Design review of a minibinder against a DinB-like protein

The target is a DinB-like domain-containing protein from Bacteroidota.

Target sequence: MHTQEALFVRLALDAWNTQSSRTDKLIQSLSNEALAVETAPGRNSGTYLLGHLTAVHDAMLPLLELGDTLYPQLAPVFIQNPDKSGLEKPEINDLRLYWSLVQERLANQFNQLQPADWFNKHAAISREDFLKEPHRNKLSVLINRTNHMAYHLGQLAYLKK

Starting binder sequence: MGLELEEIYEKLDKFLKENGVDVSEEELRKLFWKYQQEYYRDDFGEVDFEQFLKFVKREKKKE

All structures and binding effects here are computed predictions, not measurements.

The L5E+Y9L mutant's predicted grip is looser than that of the starting design, the first template. In the template, binder L5 rests against target N81 and P82, and binder Y9 hydrogen-bonds to the target's Q80 backbone. The mutant has no reliable pose, but a charge in place of leucine or the missing hydroxyl could be responsible.

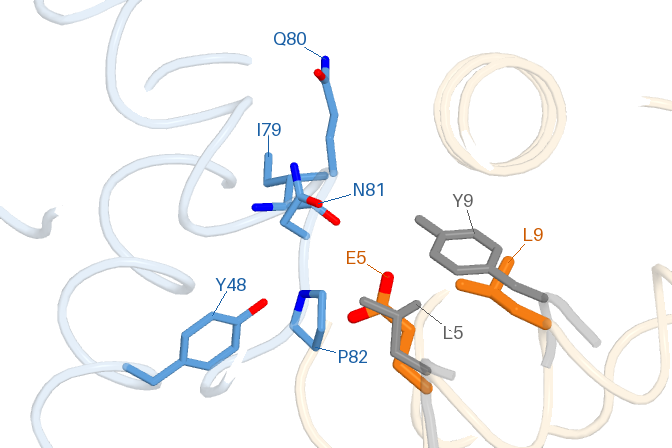
L5E+Y9L with target Q80, N81 and P82; old side chains are gray, new ones orange and target residues blue. In every panel, a dashed line is a polar contact in that particular model; the text follows the consensus of the predictions, so the two can differ.

Following E4F+Y9F, predicted binding is greatly reduced. Phenylalanine can supply neither binder E4's salt bridge to target R43 nor binder Y9's hydrogen bond. Either loss may matter, though the mutant cannot be placed with confidence.

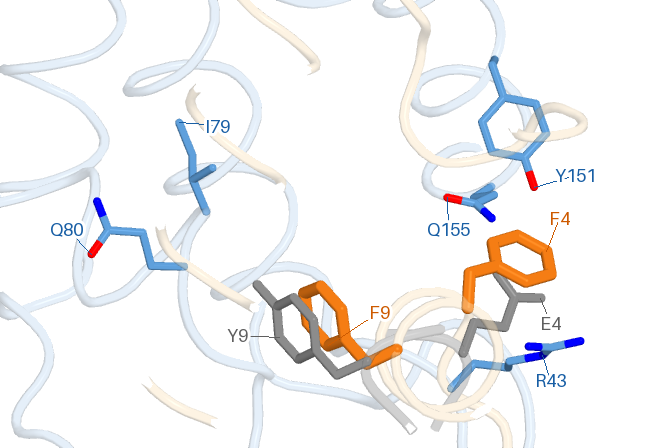
E4F+Y9F with target R43, I79 and Q80.

Binding-wise, G2Y+Q37T+F44L is predicted to be impaired. Binder G2 and Q37 only graze the target, whereas F44 lies against target H148 and Y151. Lost aromatic packing is one possibility, but the mutant's pose is uncertain.

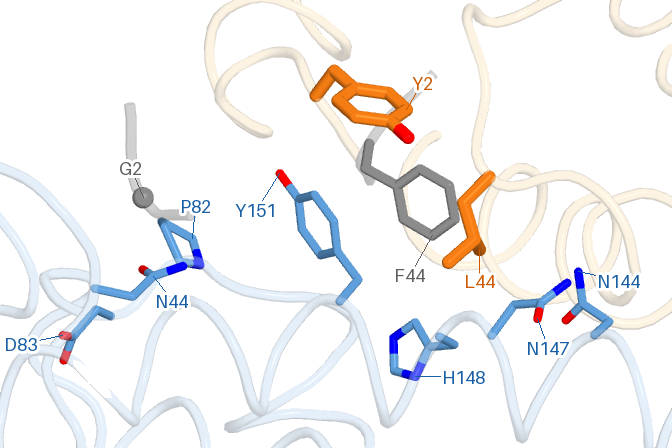
F44L and G2Y, laid onto the template's pose, with target P82, H148 and Y151.

R29L+F44M has a looser modelled grip than the template. Binder R29 packs against target Q80, which leucine hardly reaches. Binder M44 keeps the contacts with target H148 and Y151, and binder D42 gains a salt bridge to target R145, so position 29 is the likelier cause.

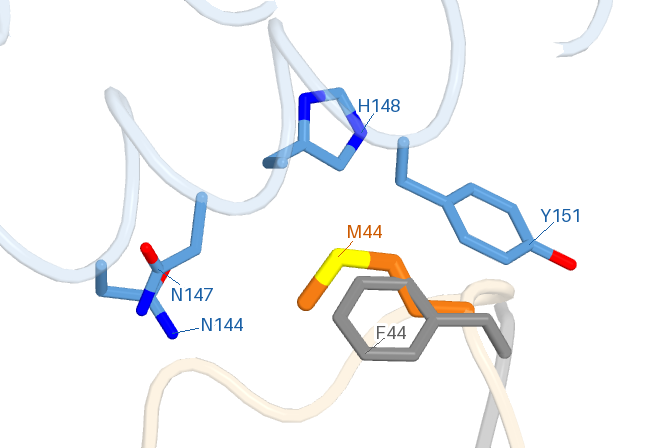
F44M with target H148 and Y151.

With E38I+F44I, predicted binding is essentially unaltered, and the template stays. Binder I38 still touches target A124 and removes a like-charge pairing with target D129, but loses the bonds to target R136. Binder I44 keeps target Y151 and gives up H148. Gains and losses may cancel.

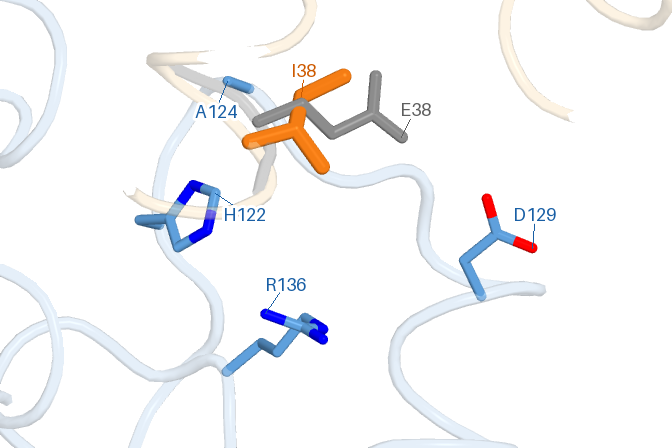
E38I with target A124, D129 and R136.

In predicted binding, W33F+Y40P is improved, and it becomes the template. On the binder's second helix, F33 keeps target I79 and Q80 and trades A59 for A75. In the following loop, P40 gives up tyrosine's hydrogen bonds to target H122 and S140, meets target L63 and retains a backbone bond to target N144. The smaller ring at 33 may fit better, or proline may steady the loop; their effects are not separated.

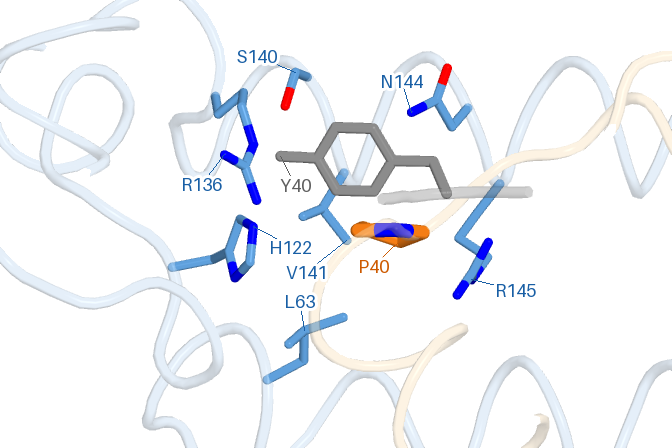
Y40P with target L63, H122, S140 and N144.

The M1E+F33T mutant's computed grip is far looser. Binder residue 1 is marginal before and after, but T33 only brushes target Q80, where phenylalanine covers A75, I79 and Q80. The binder shifts and loses its Y9 hydrogen bond, suggesting that threonine is too small and polar for this patch.

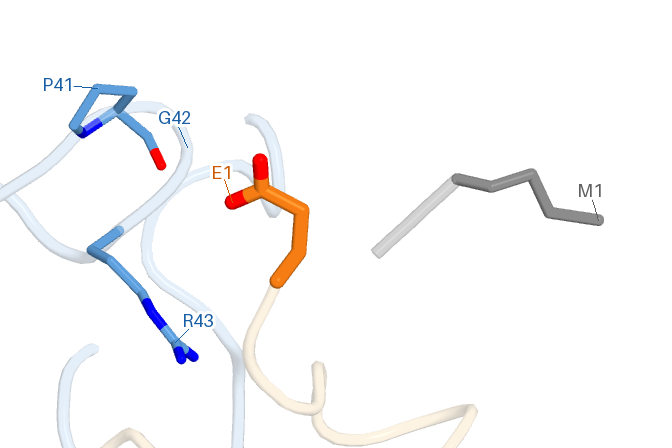
M1E with target P41, G42 and R43, the old binder laid onto the new pose.

After L5H+E38A, modelled binding is reduced. Binder H5 leaves target N81 and P82, while binder A38 keeps target A124 but loses the backbone bond to target R136. The pose moves, and binder Y9 and F33 lose their hold on target Q80. Leucine may help seat the first helix.

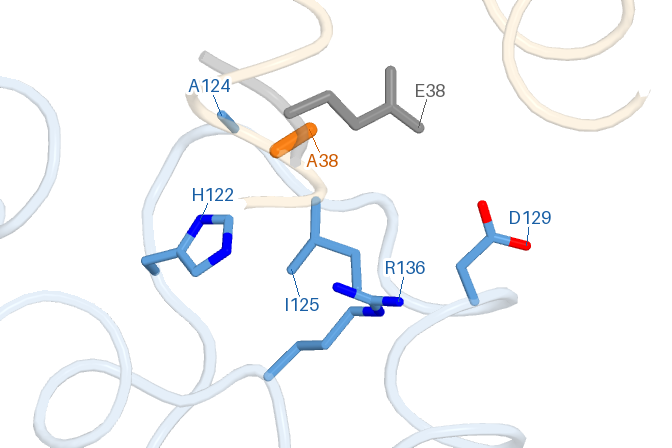
E38A with target H122, A124 and R136.

As for binding, M1T+Q36L is predicted to be badly impaired. Both positions make only glancing contact before and after, so their contacts do not explain the drop. The binder does move, losing Y9's bond to target Q80 and F33's contact with target A75.

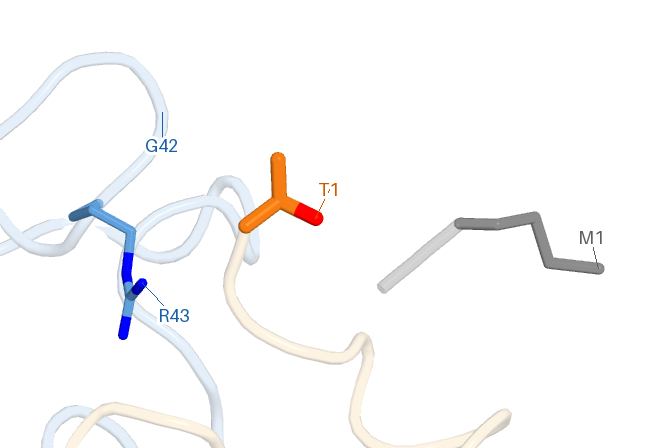
M1T with target G42 and R43, the old binder laid onto the new pose.

F33Y+Y39E is expected to grip far more loosely, and it has no dependable pose. Binder Y33 would bring a hydroxyl to the nonpolar target A75 and I79, while E39 removes a ring that lies against target R136. Either could be costly.

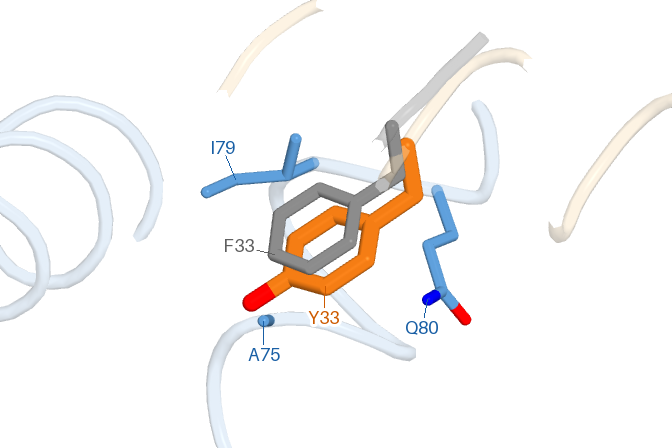
F33Y with target A75, I79 and Q80.

Following F33E+E38A, predicted binding falls sharply, with no trustworthy pose. E38A also appears in a milder loss, which casts suspicion on binder E33, a charge facing the target's nonpolar A75 and I79.

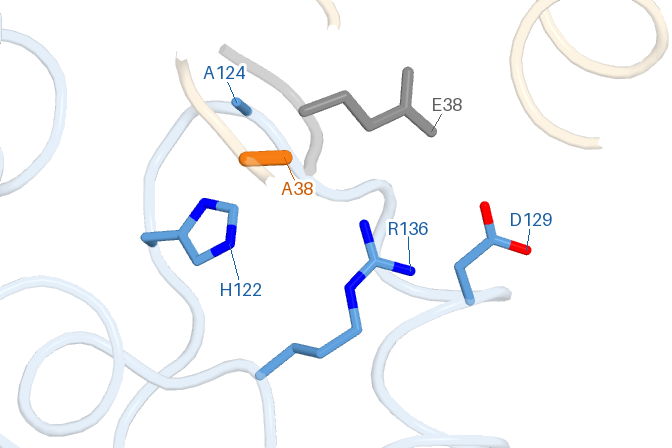
E38A with target H122, A124, D129 and R136.

Binding-wise, E6Q+F33I is severely impaired in the prediction. Binder Q6 loses glutamate's contact with target P82, and binder I33 keeps only target Q80 as the pose shifts. Being hydrophobic may not suffice at position 33.

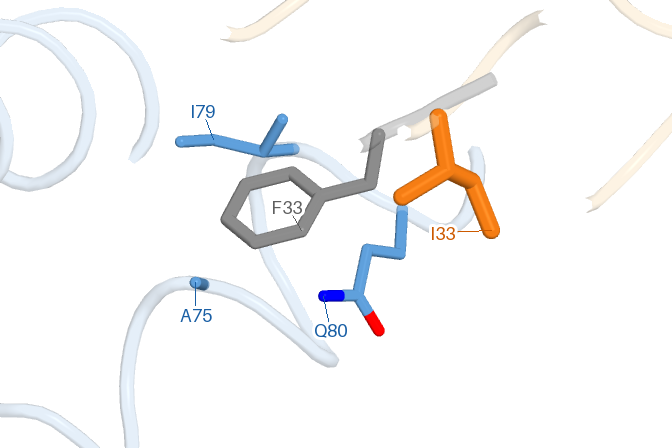
F33I with target A75, I79 and Q80.

The E4Q+F44M mutant's predicted grip is tighter, and it becomes the template. Binder E4 by now only skims target R43, whereas Q4 packs against it and hydrogen-bonds to the target's G42 backbone. Binder M44 reaches target Y151, where F44 no longer holds a steady contact. F44M also appears in an earlier loss, so any benefit may depend on the template or the accompanying edit.

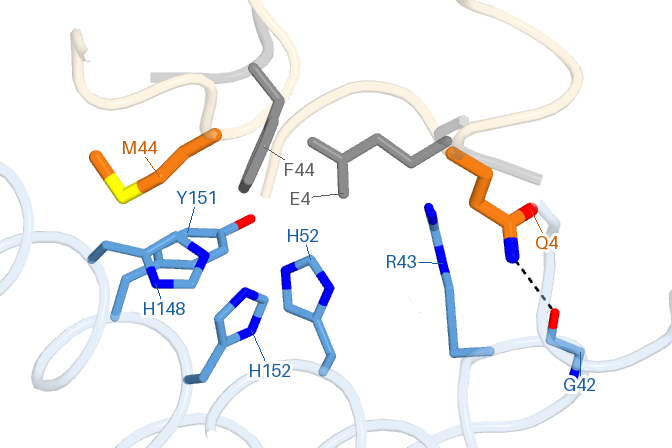
E4Q+F44M with target G42, R43 and Y151.

With R29K+F33L, computed binding is greatly reduced. Binder K29 loses arginine's faint contacts, and binder L33 keeps target Q80 but not A75 or I79. The pose shifts and binder Y9's bond breaks. Leucine, like isoleucine, seems a poor substitute for the flat ring.

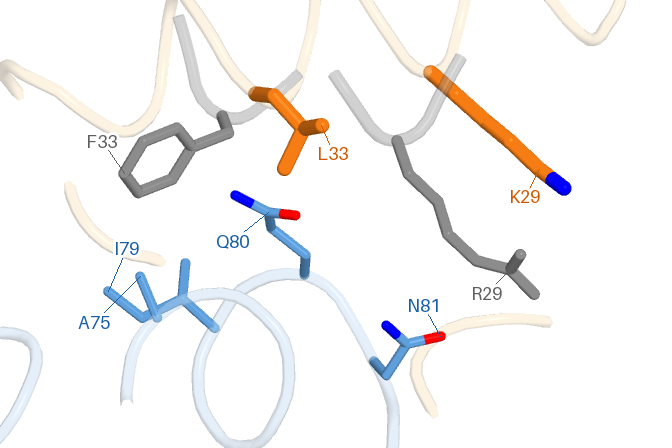
R29K+F33L with target A75, I79, Q80 and N81.

In modelled binding, E38N+M44V is heavily impaired. Binder N38 avoids the like charge of target D129 and adds hydrogen bonds to target A124 and R136. However, the shorter V44 loses target Y151, binder P40 leaves target L63, and binder R41 loses its backbone bond to target N144. These loop losses may outweigh the new bonds.

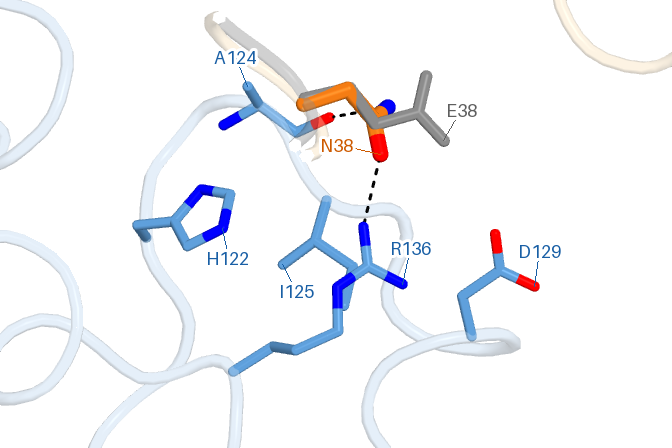
E38N with target A124, D129 and R136.

L5A+Q37T has a far looser predicted grip and no reliable pose. Alanine probably cannot match binder L5's reach to target N81 and P82. Binder Q37 makes little contact, but both mutants carrying Q37T fare worse, so that edit cannot be cleared.

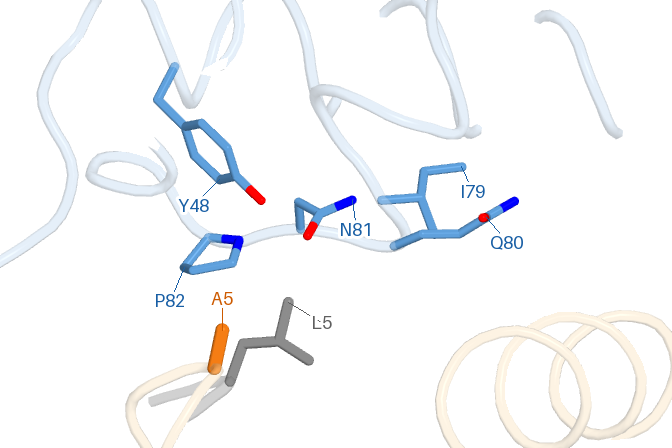
L5A, laid onto the template's pose, with target N81 and P82.

Following Q4S+E6P+G45T, predicted binding is enhanced, and the edits are kept. Binder S4 gives up target G42 and R43, P6 maintains contact with target P82, and T45, like glycine, has no steady partner. Elsewhere, binder R29, R41 and M44 gain contacts with target Q80, R145 and V56 respectively, while binder P40 loses packing. Proline may stabilize the start of the first helix, but the edited residues' contacts do not explain the gain.

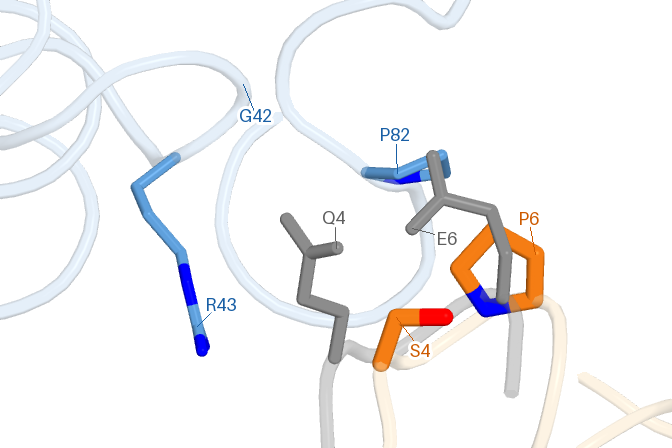
Q4S and E6P with target G42, R43 and P82.

This mutant is the best design overall, with a confidently modelled interface and far better predicted binding than the start. It carries E4S+E6P+W33F+Y40P+F44M+G45T.

Final binder sequence: MGLSLPEIYEKLDKFLKENGVDVSEEELRKLFFKYQQEYPRDDMTEVDFEQFLKFVKREKKKE

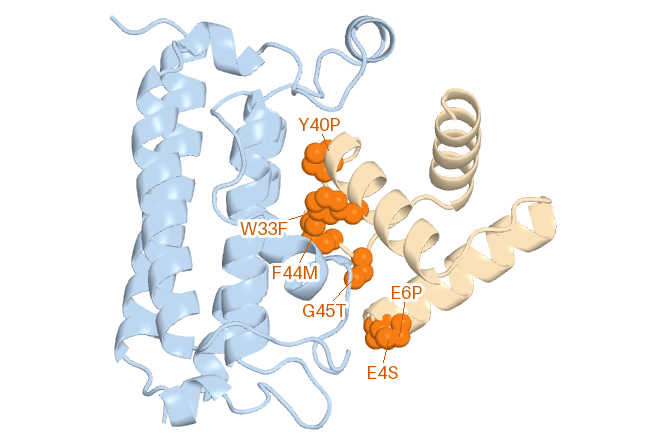
The final complex, with the target pale blue, the binder pale orange and side chains that differ from the start as orange spheres.

The predictions favor a binder that covers the target's A75 and I79 to P82. That means phenylalanine at binder position 33, leucine at 5 against target N81 and P82, and tyrosine at 9 to bond with the target's Q80 backbone. Binder R29 and P6 add packing on the same patch.

Further along, they favor a binder loop with proline at 40 and a long, flexible methionine at 44, which finally lies against target H52, V56 and H148. Binder E38 and Y39 hold target R136, the binder's R41 backbone bonds to target R145, and binder D42 bonds to target N144 and N147. The initial salt bridge to target R43 appears dispensable.

They disfavor small, aliphatic, hydroxyl-bearing or charged side chains at binder position 33, small or polar ones at 5, losing tyrosine at 9, and valine at 44. Every mutant combines edits, so these preferences are inferences, best supported at position 33.